The target is a cupin domain-containing protein from Bacilli, possibly a single domain of it.

Target sequence: MDAKEYIERLNLALHPEGGYFKEVYQAKDEYELAEGKRKYFTSIYFLLTPETKSHLHRLNHDEVWYYHDGASLKIHCLYPDGHYQLVKLGKNLVNGEQLSFVVPAGVIFGSELAEGKFALVETVK

Starting nanobody, numbered sequentially: QVQLVESGGGLVQAGGSLRLSCAASGSISTIYFLGWYRQAPGKQRELVAAIILSFFKAYADSVKGRFTLSRDNAKNTVYLQMNSLKPEDTAVYYCNVFDSDSYWGQGTQVTVSS

Modelled complex:
């Protein structure tokens, strides 16, 4: 299944910052934090293409990335203590790729397609 | 192999400026991360400034507004412009590059006198 088929069958929308996405589920219940109210979790499909620009940012909460299909991708992480980590998300476990990865709260991170035509992931935060 | 050479360190009075250079040579693929770290005697090495994916810049809070990263792609060189230097900036400064492996330079001494 190629990128066009995923976009159509999953009804993915163009993301303003690049790539394609669809919110899979947003929990109805909320809880209070110092910075305001937050849903228990939100789950999103995200499809990257070679044209998708990586946008580095930091979240106040953990975010789990799940590989689904396509090419592998790189997640670039700069931790609060200053160390850098490169994570490969994909299905080639022999080559050190992971099926999932938790980006901890406070980490500056961004993703990019390693090579190939697309990558489909799901993120939960 | 990638080799990194830092230069531009030295002795400067407080309030002065220095410009550090990190020149990369050898077999370089894609550079994902370039960082400047510093280590003062008896202290842990700390991140000062970094470039991720050739565009995203990050700075330690202690140097924001005083230090600036820049890159000369033609020379494969990254610069750290250090302005308004303070005695607490005194340290050995190291360049670190990650392409698929991590590479470090030898370090360059920066000494800021009061």
């Amino acid at each position: 299944m190629d990128a066009k088929e995923y976009i159509e069958r999953l009804n993915l929308a163009l993301h303003p910052e690049g790539g394609y996405f669809k919110e899979v589920y947003q929990a109805k219940d909320e809880y209070e934090l110092a910075e305001g109210k937050r849903k228990y979790f939100t789950s999103i499909y995200f499809l990257l293409t070679p044209e998708t620009k990586s946008h580095l940012h930091r979240l106040n909460h953990d975010e789990v990335w799940y590989y689904h299909d396509g090419a592998s991708l790189k997640i670039h992480c700069l931790y609060p203590d200053g160390h850098y980590q490169l994570v490969k998300l994909g299905k080639n476990l022999v080559n050190g790729e992971q099926l999932s990865f938790v980006v901890p709260a406070g980490v500056i991170f961004g993703s990019e397609l390693a090579e190939g035509k697309f990558a489909l992931v799901e993120t939960v935060k | 192999q990638v080799q990194l050479v830092e230069s531009g360190g030295g002795l400067v009075q407080a309030g002065g400026s220095l410009r550090l250079s990190c020149a990369a040579s050898g077999s370089i693929s894609t550079i994902y991360f370039l960082g400047w770290y510093r280590q003062a005697p008896g202290k842990q090495r700390e991140l000062v400034a970094a470039i991720i994916l050739s565009f995203f810049k990050a700075y330690a809070d202690s140097v924001k507004g005083r230090f600036t990263l820049s890159r000369d792609n033609a020379k494969n060189t990254v610069y750290l412009q250090m302005n308004s230097l303070k005695p607490e900036d005194t340290a050995v400064y190291y360049c670190n590059v990650f392409d698929s492996d991590s590479y470090w330079g030898q370090g360059t001494q920066v000494t800021v006198s009061s």

All structures and binding effects described here are computed, not measured.

## Variant 1: positions 55 and 56

In the nanobody's CDR2, Phe55 and Phe56 both rest on target Leu56, and Phe56 also reaches Ile108. What do Phe55Thr and Phe56Ala do together?

Result: The pair is predicted to impair binding severely. Ala56 still touches Leu56, but Thr55 finds no stable partner. Lost hydrophobic contact is a likely cause.

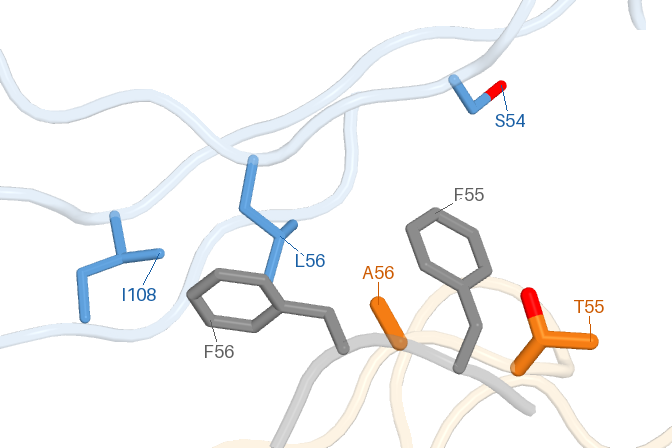
Phe55Thr and Phe56Ala near target Leu56 and Ile108, with old side chains gray, new ones orange and target residues blue. These views use one predicted model apiece and draw its polar contacts as dashes; some don't hold up in repeat predictions, and the text doesn't count them.

## Variant 2: position 56

What if Phe56Asp alone puts a charge against target Leu56 and Ile108?

Result: The calculation disfavors it. Asp56 only grazes target His55 and Leu56, apparently too little to replace the ring. The nanobody shifts, and its Tyr32 loses a hydrogen bond to target Lys74.

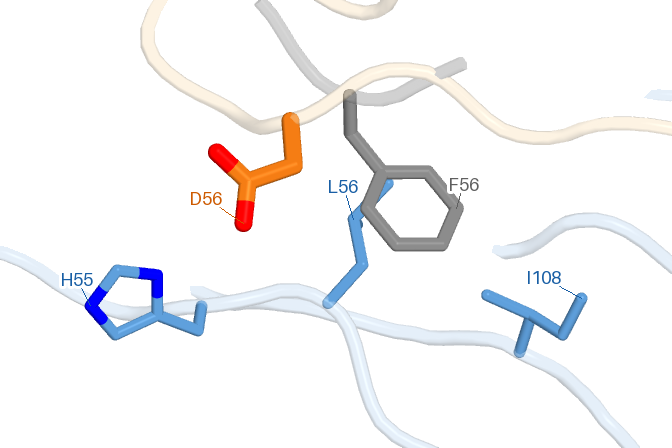
Phe56Asp with target His55, Leu56 and Ile108.

## Variant 3: positions 32 and 98

Besides bonding to Lys74, Tyr32 in CDR1 lies against target His76 and Leu86. Phe98 in CDR3 covers target Tyr84 and Leu86. How do Tyr32Pro and Phe98Leu fare?

Result: They are expected to hurt badly. No reliable binding arrangement emerges, so contacts cannot show which mutation matters more.

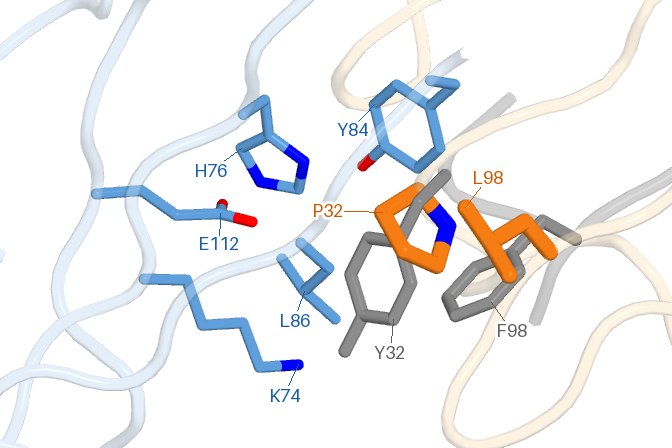
Tyr32Pro and Phe98Leu near target Lys74, His76, Tyr84 and Leu86.

## Variant 4: position 32

Tyr32Arg replaces the ring beside target Lys74, His76 and Leu86 with a long, positive side chain. What follows?

Result: Predicted binding is essentially unchanged. Arg32 keeps His76 and forms a salt bridge with target Glu112, which may offset the lost Lys74 and Leu86 contacts.

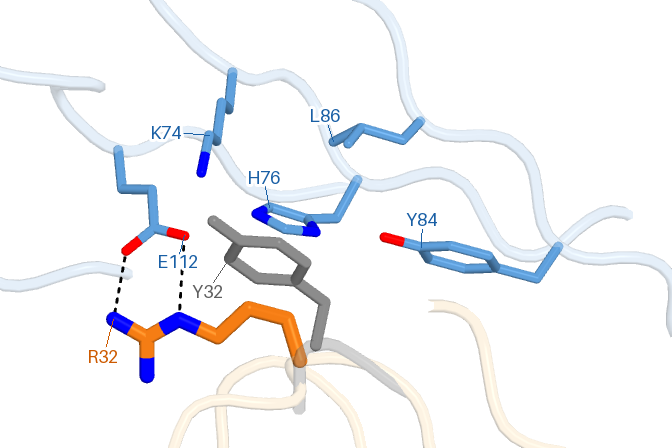
Tyr32Arg with target Lys74, His76 and Glu112.

## Variant 5: positions 32 and 56

Tyr32Leu removes the hydroxyl bonded to target Lys74, and Phe56Leu shrinks the side chain on target Leu56 and Ile108. How do leucines compare with rings?

Result: The calculation strongly disfavors them and cannot place the nanobody with confidence. Hydrophobicity alone seems insufficient to replace both aromatics.

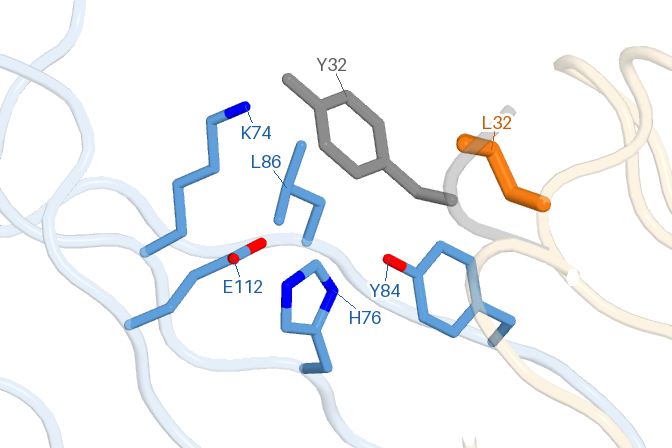
Tyr32Leu near target Lys74, His76 and Leu86.

## Variant 6: positions 52 and 56

Ile52 in CDR2 contacts target Leu56 and Leu78, while Phe56 meets Leu56 and Ile108. What comes of Ile52Leu with Phe56Ile?

Result: A large loss of binding is predicted, with no dependable model of the complex. Both replacements are hydrophobic, so shape or size may be the difficulty.

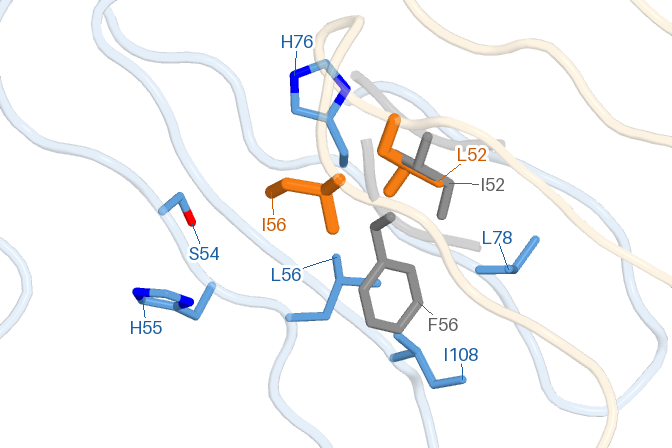
Ile52Leu and Phe56Ile near target Leu56, Leu78 and Ile108.

## Variant 7: positions 32 and 55

What happens when Tyr32Arg, beside target Lys74 and His76, is joined by Phe55Leu, at a contact with target Leu56?

Result: This combination is expected to hurt. Arg32 again pairs with Glu112, but Leu55 makes no lasting contact and nanobody Phe56 leaves Ile108. Since Tyr32Arg alone is neutral, Phe55Leu probably accounts for the decline.

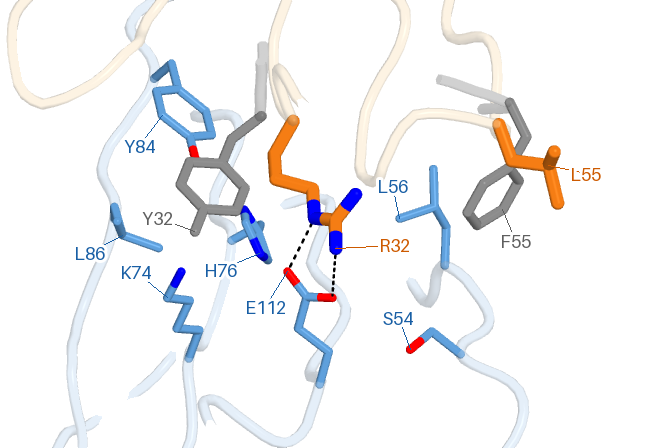
Tyr32Arg and Phe55Leu near target Leu56, His76 and Glu112.

## Variant 8: positions 32 and 98

Tyr32 and Phe98 share target Leu86, with Tyr32 also bonding to Lys74 and Phe98 touching Tyr84. How does Tyr32Leu work alongside the larger ring of Phe98Trp?

Result: The variant is heavily disfavored by the calculation. Its placement is too uncertain for contacts to explain why.

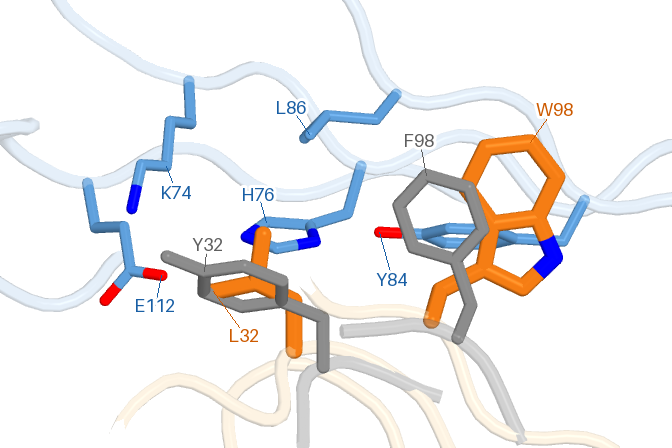
Tyr32Leu and Phe98Trp near target Lys74, Tyr84 and Leu86.

## Variant 9: positions 52 and 56

Ile52Leu and Phe56Leu alter side chains lying on the target's Leu56, Leu78 and Ile108 patch. What is their effect?

Result: They are predicted to impair binding greatly, again without a trustworthy complex. Ile52Leu is common to this variant and variant 6, but its own effect is never isolated.

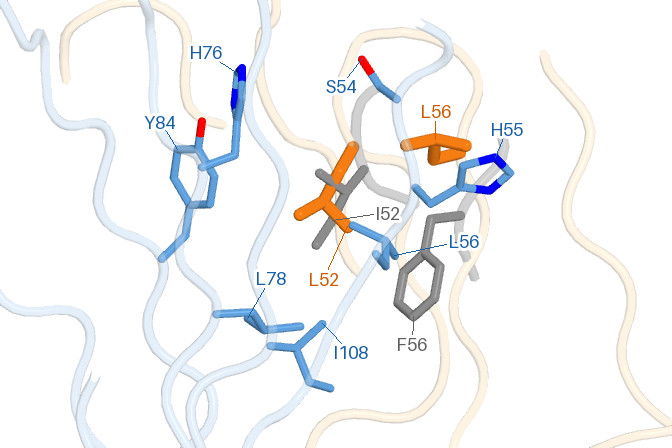
Ile52Leu and Phe56Leu near target Leu56, Leu78 and Ile108.

## Variant 10: positions 32 and 56

Tyr32Asp and Phe56Asp put negative charges where rings meet target Lys74 and Leu56, respectively. How does the interface respond?

Result: The pair is predicted to improve binding and becomes the baseline. Asp32 forms a salt bridge with Lys74 while retaining His76 and Leu86. Asp56 hydrogen-bonds to target His55 and the backbone of Leu56. Phe56Asp alone is disfavored, so the new salt bridge may hold the nanobody where Asp56 can make these bonds.

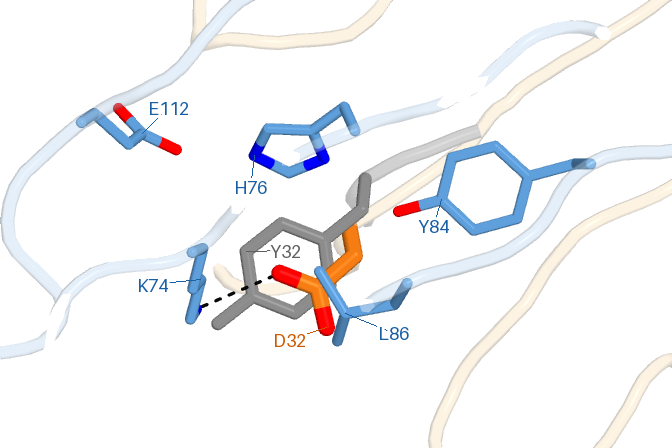
Tyr32Asp with target Lys74, His76 and Leu86.

## Variant 11: position 55

In the new baseline, Phe55 merely brushes target Lys53. What does Phe55Thr do here?

Result: The calculation favors it, and it is carried forward. Thr55 hydrogen-bonds to Lys53, which nanobody Leu53 now also touches. A small hydroxyl side chain appears to suit this polar loop. The same mutation finds no partner in variant 1, so its surroundings seem to matter.

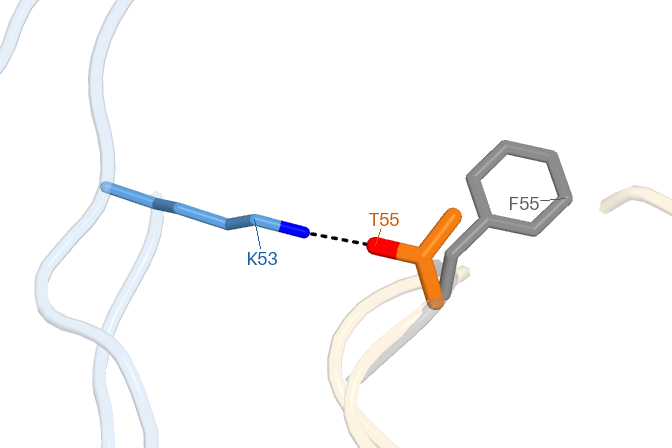
Phe55Thr with target Lys53.

## Variant 12: positions 32 and 56

Asp32 pairs with target Lys74 but sits near the like-charged Glu112. Asp56 now has a salt bridge to target Lys53 alongside its hydrogen bonds. What about Asp32Asn with Asp56Glu?

Result: Binding is predicted to suffer. Neutral Asn32 hydrogen-bonds to Lys74, and the longer Glu56 keeps its bonds to His55 and Leu56. Both salt bridges disappear, however, which probably outweighs any relief near Glu112.

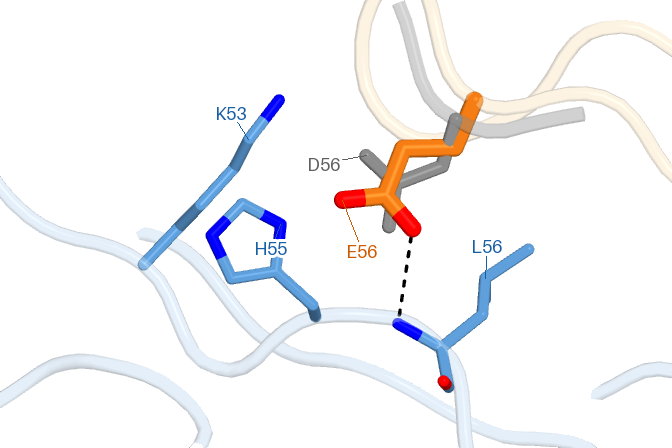
Asp56Glu with target Lys53, His55 and Leu56.

## Variant 13: position 58

Ala58 in CDR2 scarcely reaches target Leu56 and Leu78. What difference does Ala58Phe make?

Result: The calculation sees little difference, so Ala58 stays. Phe58 settles against Leu78 and Ile108, and the contacts do not explain why this brings no gain.

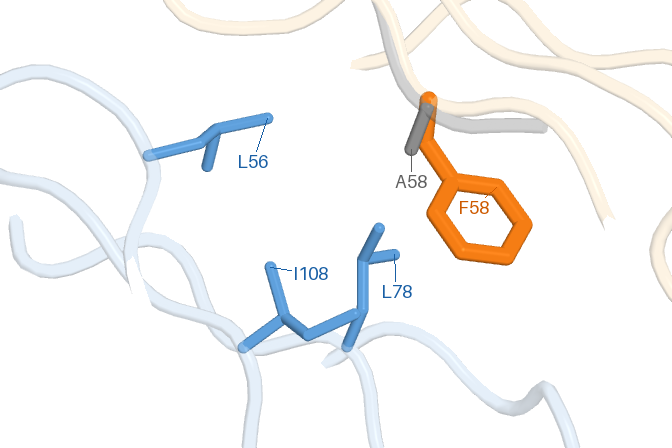
Ala58Phe with target Leu56, Leu78 and Ile108.

## Variant 14: positions 55 and 56

Thr55 and Asp56 both engage target Lys53, and Asp56 also bonds to His55 and Leu56. How do Thr55Val and Asp56Tyr compare?

Result: They are expected to hurt. Val55 has no hydroxyl and no consistent contact, while Tyr56 lies against His55 and Leu56 without hydrogen bonds. Nanobody Leu53 also loses its backbone bond to Lys53. Packing seems a poor substitute for this polar network.

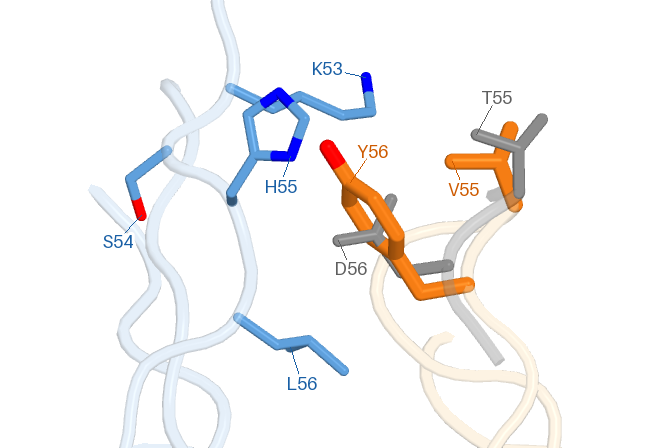
Thr55Val and Asp56Tyr near target Lys53, His55 and Leu56.

## Variant 15: positions 31 and 54

Ile31 in CDR1 has no persistent target contact, and Ser54 in CDR2 only skims target Lys53. What do Ile31Ala and Ser54Lys change?

Result: Together they are predicted to improve binding, and both enter the baseline. Ala31 remains out of contact, Lys54 grazes target Glu112, and nanobody Ile52 gains contact with Tyr84. Charge attraction to Glu112 could contribute, but these contacts neither explain the gain well nor credit either mutation.

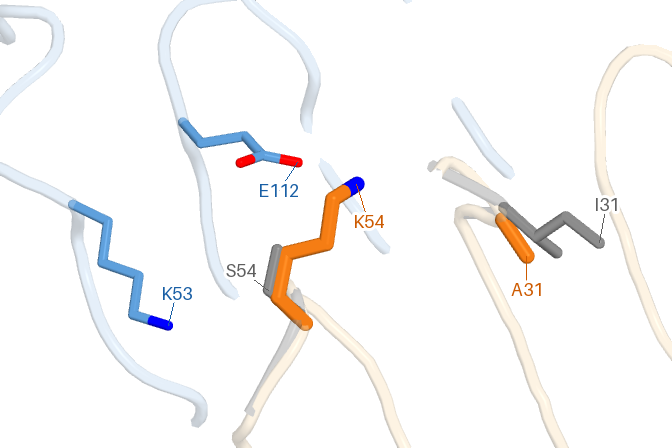
Ile31Ala and Ser54Lys, shown with target Lys53 and Glu112.

## Variant 16: position 55

Thr55 hydrogen-bonds to target Lys53. What happens with the larger, nonpolar side chain of Thr55Leu?

Result: The calculation disfavors it. Leu55 lies against target His76 and Gly110 instead, and nanobody Leu53 loses its backbone bond to Lys53 and its contacts with His55 and Ser111. The new packing apparently cannot repay these losses.

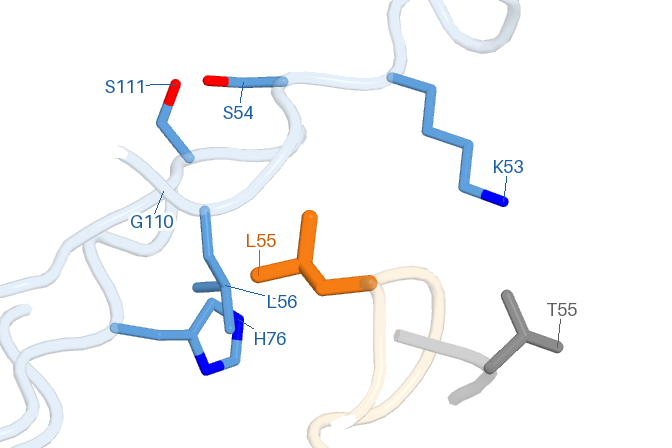
Thr55Leu with target Lys53, His76 and Gly110, the old binder overlaid on the new pose.

## Variant 17: positions 33 and 56

Phe33 in CDR1 rests on target Tyr84, and Asp56 bonds to target Lys53, His55 and Leu56. How do the smaller side chains of Phe33Val and Asp56Ser fare?

Result: They are predicted to impair binding sharply. Val33 still touches Tyr84, but Ser56 keeps only packing against Leu56, and nanobody Ile52 loses His76 and Tyr84. The missing polar bonds and the smaller residue at 33 may both contribute.

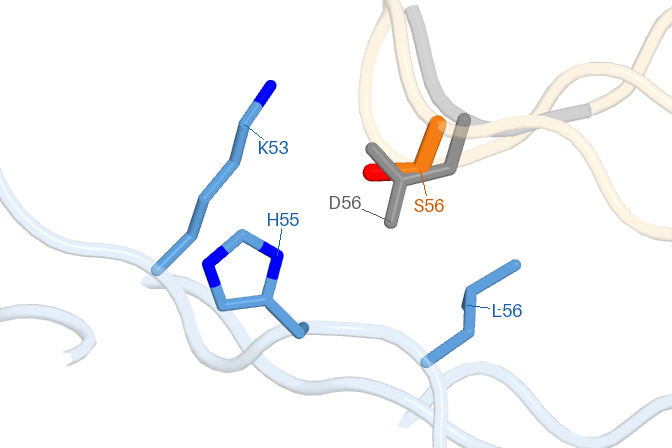
Asp56Ser with target Lys53, His55 and Leu56.

## The resulting design

The best design is variant 15, carrying Ile31Ala, Tyr32Asp, Ser54Lys, Phe55Thr and Phe56Asp. It is predicted to bind far better than the start, with a confidently modelled interface.

Final sequence: QVQLVESGGGLVQAGGSLRLSCAASGSISTADFLGWYRQAPGKQRELVAAIILKTDKAYADSVKGRFTLSRDNAKNTVYLQMNSLKPEDTAVYYCNVFDSDSYWGQGTQVTVSS

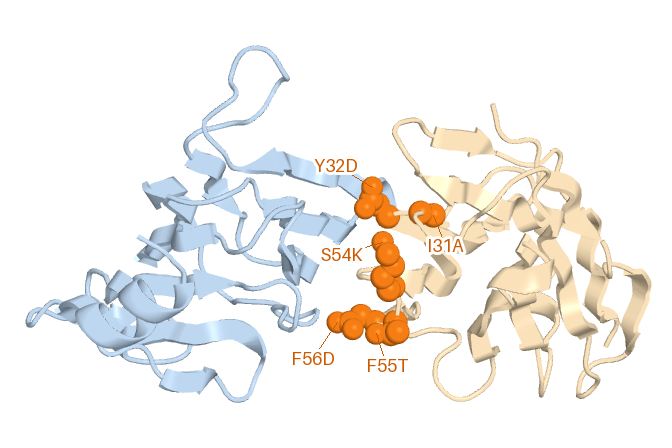
The final complex, with the target pale blue, the binder pale orange and the side chains that differ from the start as orange spheres.

## What this target wants

The predictions favor a hydrophobic center flanked by well-placed polar groups. On the target's strands, nanobody Phe33 and Phe98 cover Tyr84, Leu47 and Ile52 cover Leu78, and framework Tyr37 hydrogen-bonds to the backbone of Gly82. Leu53 bridges the strands and the target's Lys53 loop. These residues are never varied alone, so their roles are inferred mainly from contacts.

Around them, the calculation favors aspartates at 32 and 56 together, the first facing target Lys74 and the second Lys53, His55 and the Leu56 backbone. With those in place, it prefers the small hydroxyl side chain of threonine at 55. Ala31 and Lys54 are favored as a pair.

The predictions argue against leucine at 55, aspartate at 56 without its partner at 32, and paired mutations that remove the salt bridges or swap the central hydrophobic residues. Extra bulk at 58 offers no predicted benefit.